The binder covers a mostly helical surface of the bacterial enamine deaminase RidA, together with the loops that border it. The patch mixes hydrophobic side chains with charged and polar ones, and the binder is a helical miniprotein of 90 residues.

Target sequence: MSKDFIKDIVPGDYKTRGSYSPAKKIDMGGYYLIFVSGVQAPKDDNHRVVTDDVEQQTKLVFADIIKILGQADAIIDDVVKAVIYITDMNDFDKISAIRGEYFKNAMPVSTLVEVNGMTRVGAKVEIEVIAIVKK

Starting binder: SRILRALADGFSPESREAVRQVAREQAAERGEEDDEGGTEEEDVREVLRVMSGLLQIARAPGTLDELVISFLLQNLTPRQLRKVARVFGQ

Predicted complex (target, then binder):
Amino acid sequence: MSKDFIKDIVPGDYKTRGSYSPAKKIDMGGYYLIFVSGVQAPKDDNHRVVTDDVEQQTKLVFADIIKILGQADAIIDDVVKAVIYITDMNDFDKISAIRGEYFKNAMPVSTLVEVNGMTRVGAKVEIEVIAIVKK
Amino acid sequence: SRILRALADGFSPESREAVRQVAREQAAERGEEDDEGGTEEEDVREVLRVMSGLLQIARAPGTLDELVISFLLQNLTPRQLRKVARVFGQ
């Protein structure tokens, strides 16, 4: 019974390769807090992201976040905070337009920063989110 | 089911056809059928979850392409994929 207020959210196809969880769902008494690890576009068998198109990568990242949130009984509109990492600030307008479509209702607090790189070869965008769901 | 049909009605004709096409292709690629390990209730639940995700993405016109659809359908069984194809084909 210890730690039963914290639940790991592991999608059925998730293959963890490190010491981290895809998401954590925490029972706060009257609501749940959901922390989702940074998500990059899926990789192929060569450890390369499946597309080099930043718009496609961003759509796939949001699709995976929505899938993970669904396993936690949450939806994209439940997101209250997003942190967005990109590798090229010239992609800002493309990424931001897609962010705007998915977060139109949620309107989370948001940080977007440029970084030198990500763990998957060819990854151009990584997004982590925090969601809140009332019990 | 009634709920599955209602969710499918929330998609444009183009999106419905795209989902149907990918579901049919993935069911064929996954190999032979007779995946009898599940129940109808489990199938509806899993299909409902996937369709809810697709609907959230489809809110933004032009965002639901084959790669995104394939990604969201990838964990469904062949029986569940055939259910998606039937629902979106009506």

All structures here are predicted by computer, and every outcome is calculated from the modelled interface rather than measured. Each step applies substitutions to the template, the best design so far. Residues belong to the binder unless marked as the target's.

## Step 1: helices 2 and 4

With Q26→I, F71→Y and L72→N, predicted affinity decreases. Helix 2 gains a hydrophobic side chain while helix 4 becomes more polar. Neither this variant nor the starting binder can be placed reliably on the target, so contacts cannot explain the difference.

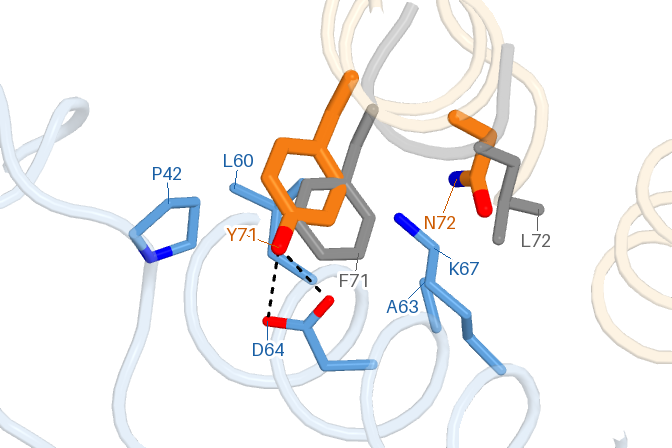
F71→Y and L72→N, with old side chains in gray, new ones in orange, and target residues including L60, A63, D64 and K67 in blue. Only one of the repeated predictions is pictured each time, with dashes for its possible hydrogen bonds; the text goes by what most predictions agree on, which may be fewer bonds.

## Step 2: helix 4 and the preceding loop

T63→W, D65→T and L72→D are expected to hurt. The loop gains a large aromatic ring and loses an acid, and a negative charge replaces a leucine in helix 4. The binding mode remains uncertain, and the starting binder stays the template.

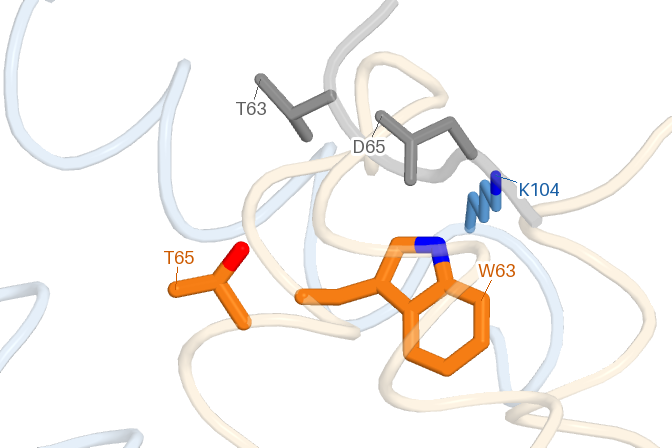
T63→W and D65→T with target K104, the old binder overlaid on the new pose.

## Step 3: positions 61, 67 and 71

After P61→Q, L67→Q and F71→V, predicted affinity increases greatly. The binder now has a well-defined place on the target. Q61, in helix 3, rests against target K59 and Y102. In helix 4, Q67 hydrogen-bonds to target Q56 and lies against target L60. V71 sits on target A63 and D64, and its backbone hydrogen-bonds to target K67.

Removing a proline may steady helix 3, glutamine offers a hydrogen bond that leucine cannot, and valine may fit where a ring is too bulky. The three arrive together, so none can take the credit alone. All are carried into the new template.

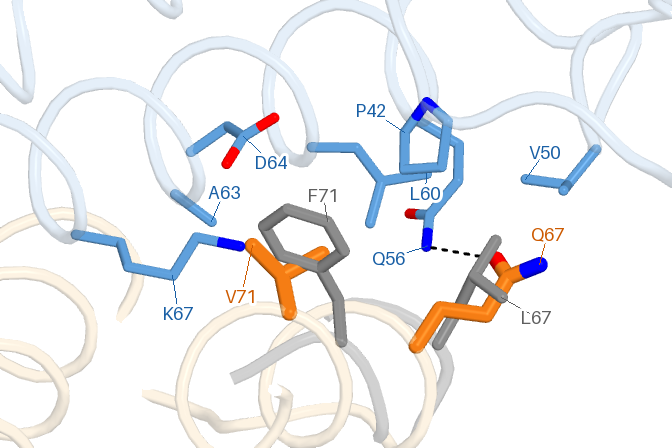
F71→V and L67→Q with target Q56, L60, A63, D64 and K67.

## Step 4: positions 65, 71 and 72

D65→E, V71→E and L72→K give much lower predicted affinity, and the binder's placement becomes unreliable. In the template, D65 hydrogen-bonds to target Q56, while V71 and L72 both cover target A63. Charged side chains probably make poor partners for that alanine's methyl group.

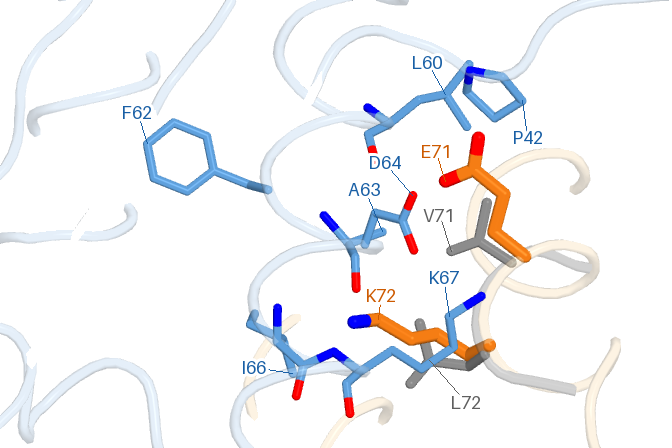
V71→E and L72→K overlaid on the template's pose, with target A63, D64, I66 and K67.

## Step 5: positions 57, 67 and 71

For I57→M, Q67→V and V71→E, predicted affinity decreases sharply. M57, in helix 3, still meets target A63 but trades target I66 for Y102. V67 keeps the contact with target L60 and cannot hydrogen-bond to target Q56. E71 forms a salt bridge with target K67, yet also brings its negative charge close to target D64, and Q74 loses its bond to target K67. Repulsion and lost hydrogen bonds plausibly outweigh the new salt bridge.

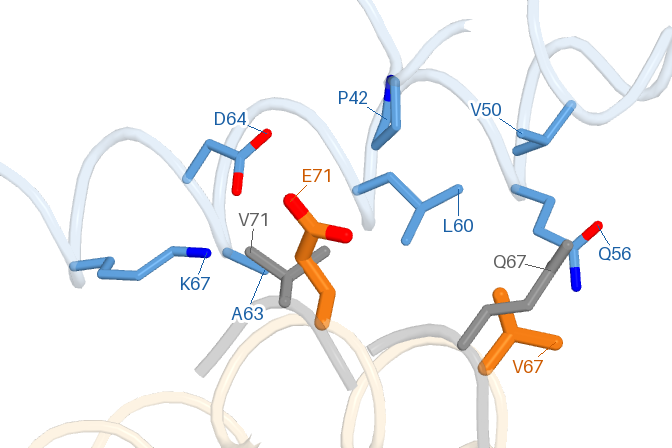
V71→E and Q67→V with target P42, Q56, L60, D64 and K67.

## Step 6: positions 56, 68 and 72

Q56→Y, V68→T and L72→G are expected to hurt badly, and the variant has no dependable binding mode. The template's Q56, in helix 3, lies on target I66 and I75 and hydrogen-bonds to the backbone of target I76, an arrangement that a rigid tyrosine may not reproduce. V68 only grazes the target, while glycine at 72 removes the side chain that covers target A63 and K67 and may loosen the helix.

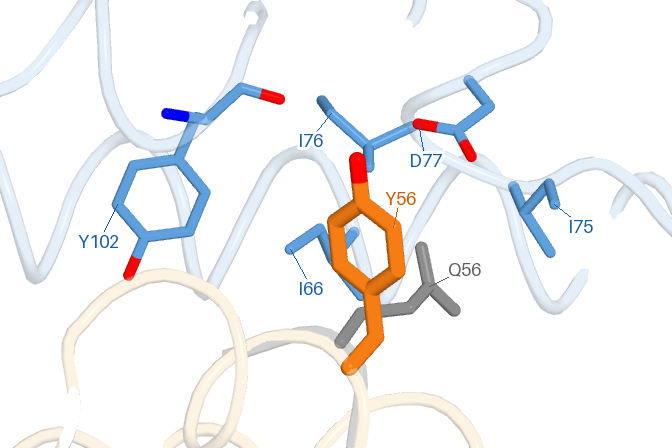
Q56→Y overlaid on the template's pose, with target I66, I75 and I76.

## Step 7: positions 57, 67 and 74

With I57→S, Q67→R and Q74→H, predicted affinity is far lower. The complex is too uncertain to show new contacts. Serine lacks the hydrophobic bulk that I57 sets against target A63 and I66, and the other substitutions replace the glutamines that hydrogen-bond to target Q56 and K67. Any of these could contribute.

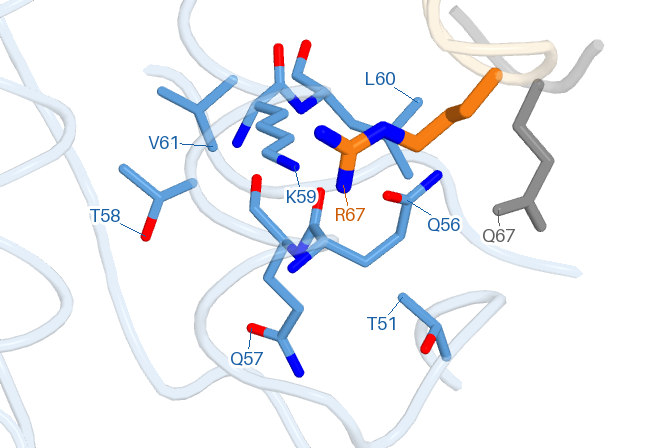
Q67→R overlaid on the template's pose, with target Q56, K59 and L60.

## Step 8: positions 56, 61 and 71

Q56→M, Q61→V and V71→S bring a large decrease in predicted affinity, again without a trustworthy placement. Methionine has no amide to offer the backbone of target I76. Valine is shorter than the glutamine that reaches target K59 and Y102, and serine offers little nonpolar surface to target A63. Both contacting helices probably suffer.

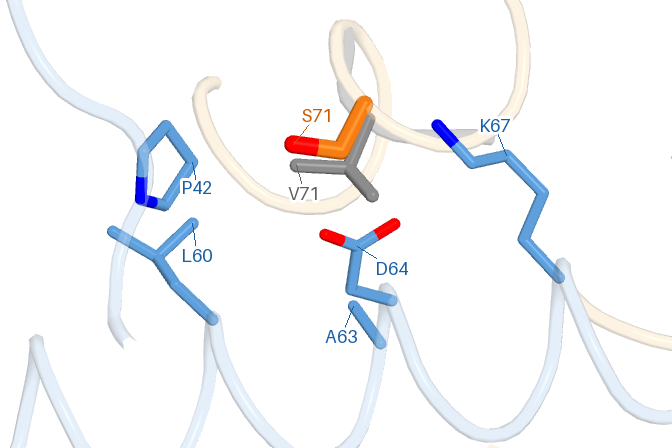
V71→S overlaid on the template's pose, with target A63, D64 and K67.

## Step 9: along helix 3

R49→D, A60→L and Q61→I are expected to hurt considerably. R49 forms a salt bridge with target D73 and hydrogen-bonds to the backbone of target G70. Aspartate loses both and sets one acid beside another, a likely penalty.

L60 and I61 stay on target Y102, but position 60 exchanges target E101 for K104, and position 61 exchanges target K59 for E101. Elsewhere, Q56 comes off target I66 and Q74 loses its bond to target K67.

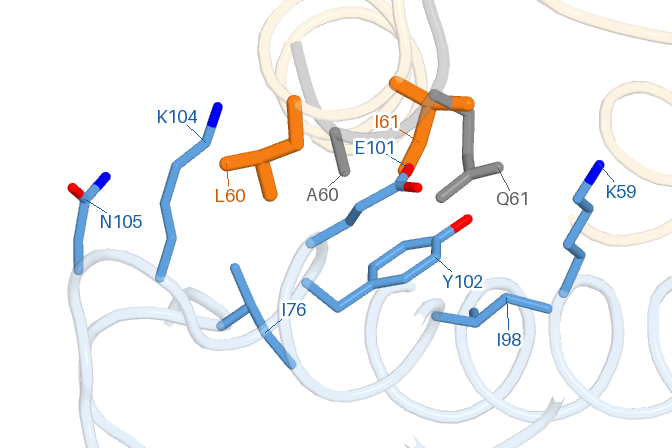
A60→L and Q61→I with target K59, E101, Y102 and K104.

## Step 10: helix 4 and the following loop

After Q67→V, V71→G and N75→Q, predicted affinity is much lower. V67 and G71 only skim the target. N75 lies against target P11 and G12 and hydrogen-bonds to the backbone of target D13, whereas the longer Q75 turns to target K67 and Q71.

Although V68 settles onto target A63, L72 leaves it, and D65 and Q74 lose their hydrogen bonds. The smaller side chains at 67 and 71 may leave helix 4 poorly seated.

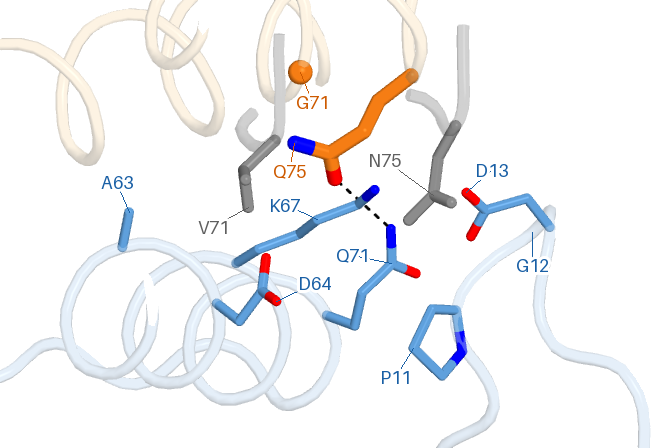
N75→Q and V71→G with target P11, G12, D13, K67 and Q71.

## Step 11: positions 53, 72 and 74

G53→Q, L72→N and Q74→S lower the predicted affinity. Q53, in helix 3, reaches target I66 and K67, where glycine makes almost no contact. S74 keeps the hydrogen bond to target K67 and adds one to target D13. N72 bonds to the backbone of target A63 but gives up leucine's packing on target A63 and K67. That loss may outweigh the added contacts, though the larger residue at 53 could also be a cost.

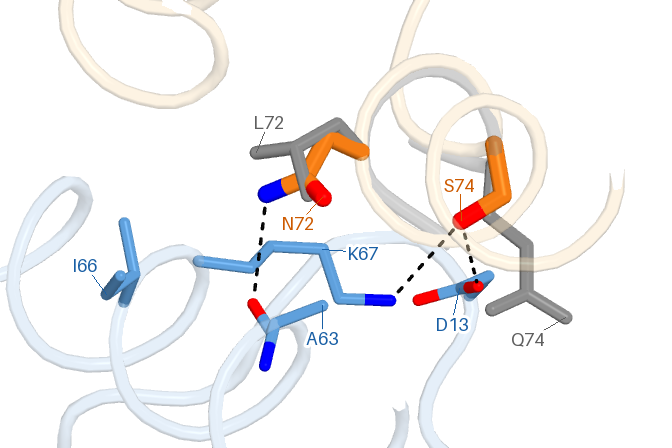
L72→N and Q74→S with target D13, A63, I66 and K67.

## Step 12: positions 61, 67 and 72

With Q61→N, Q67→H and L72→E, predicted affinity decreases steeply. The binder shifts across the surface. N61 now meets target A63 and K67, H67 just brushes target I66, and E72 pairs with target K59 and hydrogen-bonds to target Y102. R49 loses target G70 and D73, and Q56 loses target I66. The new polar contacts apparently do not repay those given up.

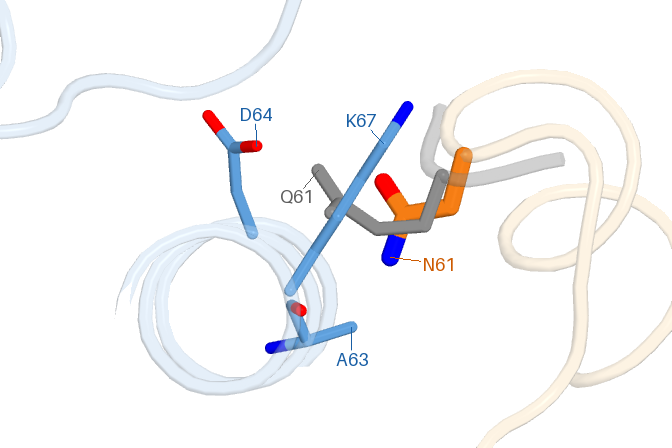
Q61→N with target A63, D64 and K67, the old binder overlaid on the new pose.

## Step 13: positions 56, 71 and 74

Q56→L, V71→F and Q74→S are expected to hurt severely, and no clear binding mode emerges. Leucine's side chain cannot hydrogen-bond to the backbone of target I76. Phenylalanine restores the starting residue at 71, where its ring may crowd target A63 and D64. The part played by S74 cannot be separated from these.

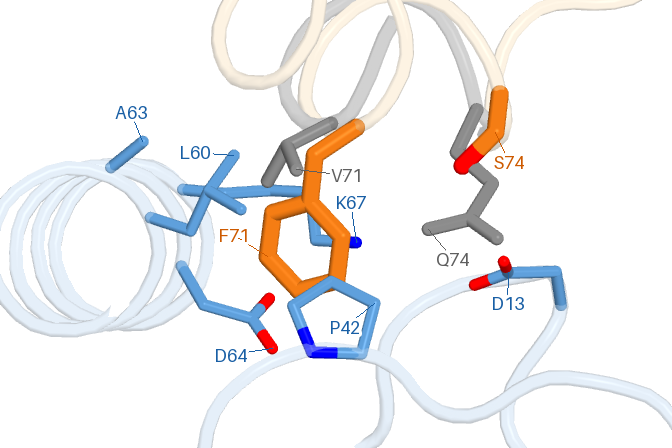
V71→F and Q74→S overlaid on the template's pose, with target D13, A63, D64 and K67.

## Step 14: positions 57, 74 and 75

With I57→V, Q74→S and N75→S, predicted affinity is higher. S74 sits against target D13 and hydrogen-bonds to both it and target K67, whereas Q74 reaches only the lysine. A hydroxyl can both donate and accept, which suits a site between an acid and an amine.

V57 and S75 touch the target only lightly, and V71 loses its backbone bond to target K67. S74 is thus the most visible source of the gain, but it is never tested alone and also appears in the losing variants of steps 11 and 13. All three substitutions enter the template.

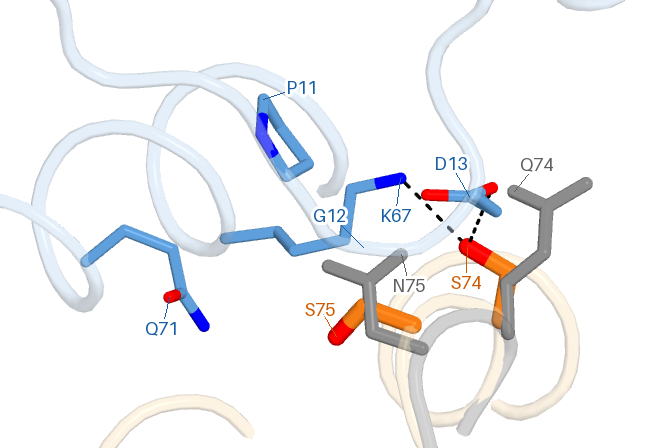
N75→S and Q74→S with target P11, G12, D13, K67 and Q71.

## Step 15: positions 53, 68 and 71

G53→V, V68→Y and V71→M cause a large drop in predicted affinity and leave the binder's position in doubt. In the template, G53 grazes target I66, V68 grazes target K59, L60 and A63, and V71 rests on target A63 and D64. Each substitution adds bulk, which may hold the helices off the surface.

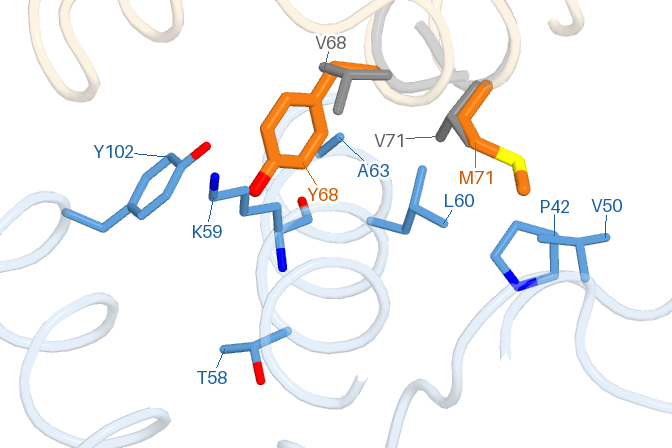
V71→M and V68→Y overlaid on the template's pose, with target K59, L60, A63 and Y102.

## Step 16: positions 31, 34 and 86

G31→S, D34→S and R86→E leave predicted affinity essentially unchanged. The first two lie in a loop and the third in helix 5. None makes a lasting contact with the target before or after, which probably explains why even a charge reversal is tolerated. The template stays as it is.

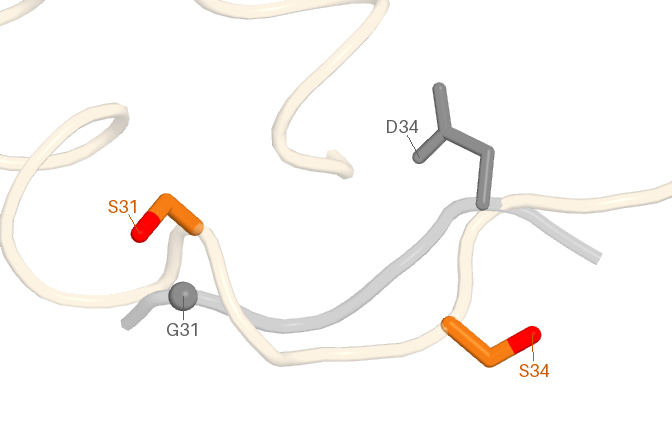
G31→S and D34→S, with no target residue close enough to draw.

## Step 17: positions 49, 57 and 72

After R49→D, V57→R and L72→I, predicted affinity is far lower, and the complex cannot be modelled with confidence. As in step 9, an acid replaces the partner of target D73. Arginine puts a long, charged chain where valine approaches target I66 and Y102, and isoleucine changes the shape presented to target A63 and K67. The charge reversal is a likely contributor but is not isolated.

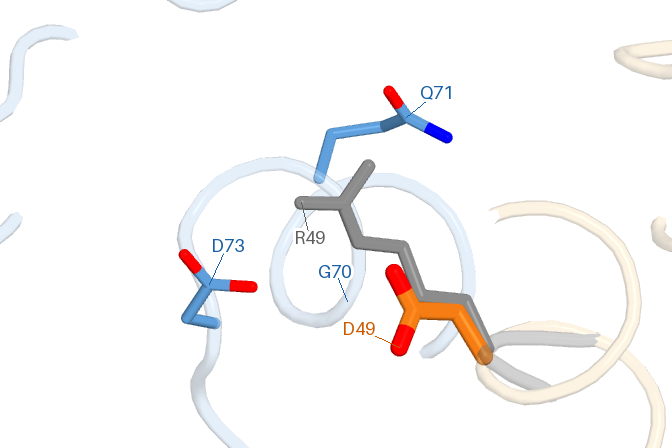
R49→D overlaid on the template's pose, with target G70, Q71 and D73.

## Step 18: positions 53, 59 and 61

G53→W, R59→Q and Q61→F are expected to hurt greatly. W53 spreads over target I66, K67 and G70, and F61 over target K59, I98, E101 and Y102. However, the hydrogen bond from Q61 to target Y102 disappears. So does the salt bridge from R59 to target D77, with Q59 making a backbone hydrogen bond to target K104 instead. Broader aromatic contact seems a poor exchange for these polar pairings.

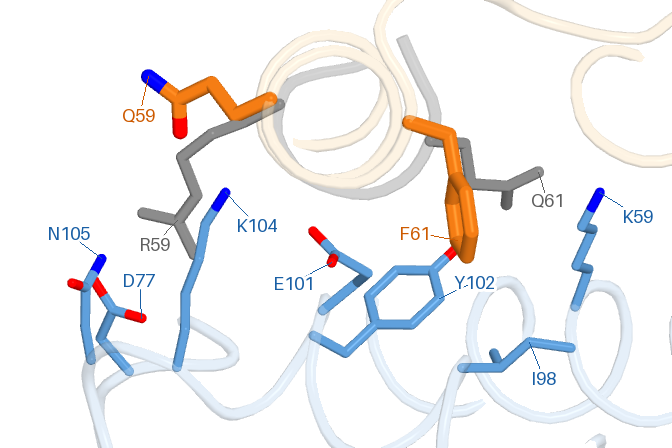
Q61→F and R59→Q with target K59, D77, E101, Y102 and K104.

## What the predictions favor

The best design is the template from step 14, carrying I57→V, P61→Q, L67→Q, F71→V, Q74→S and N75→S. Its predicted affinity is far higher than the starting binder's, and its interface is modelled with confidence.

Final binder: SRILRALADGFSPESREAVRQVAREQAAERGEEDDEGGTEEEDVREVLRVMSGLLQVARAQGTLDEQVISVLLSSLTPRQLRKVARVFGQ

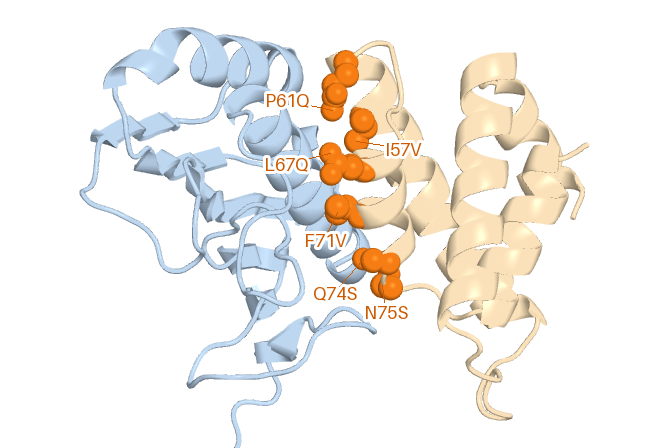
The final complex, with the target in pale blue, the binder in pale orange and side chains that differ from the start as orange spheres.

Helices 3 and 4 carry the interface, and because substitutions always come in groups, the preferences at single positions are inferences. On helix 3, the predictions favor arginines at 49 and 59, opposite target D73 and D77. They favor glutamines that both pack and hydrogen-bond, at 56 against target I66, I75 and I76, and at 61 against target K59 and Y102. A small alanine at 60 fits beside target E101 and Y102.

In the loop and helix 4, D65 and Q67 supply polar partners for target Q56. Moderately sized hydrophobic residues, V71 and L72, cover target A63, and a short hydroxyl at 74 links target D13 and K67.

The predictions argue against an acid at 49, hydrophobic replacements for the interface glutamines, charged or polar residues or glycine at 71 and 72, and extra bulk at 53, 68 and 71. Overall, they favor compact hydrophobic packing around target A63, surrounded by well-matched charges and hydrogen bonds.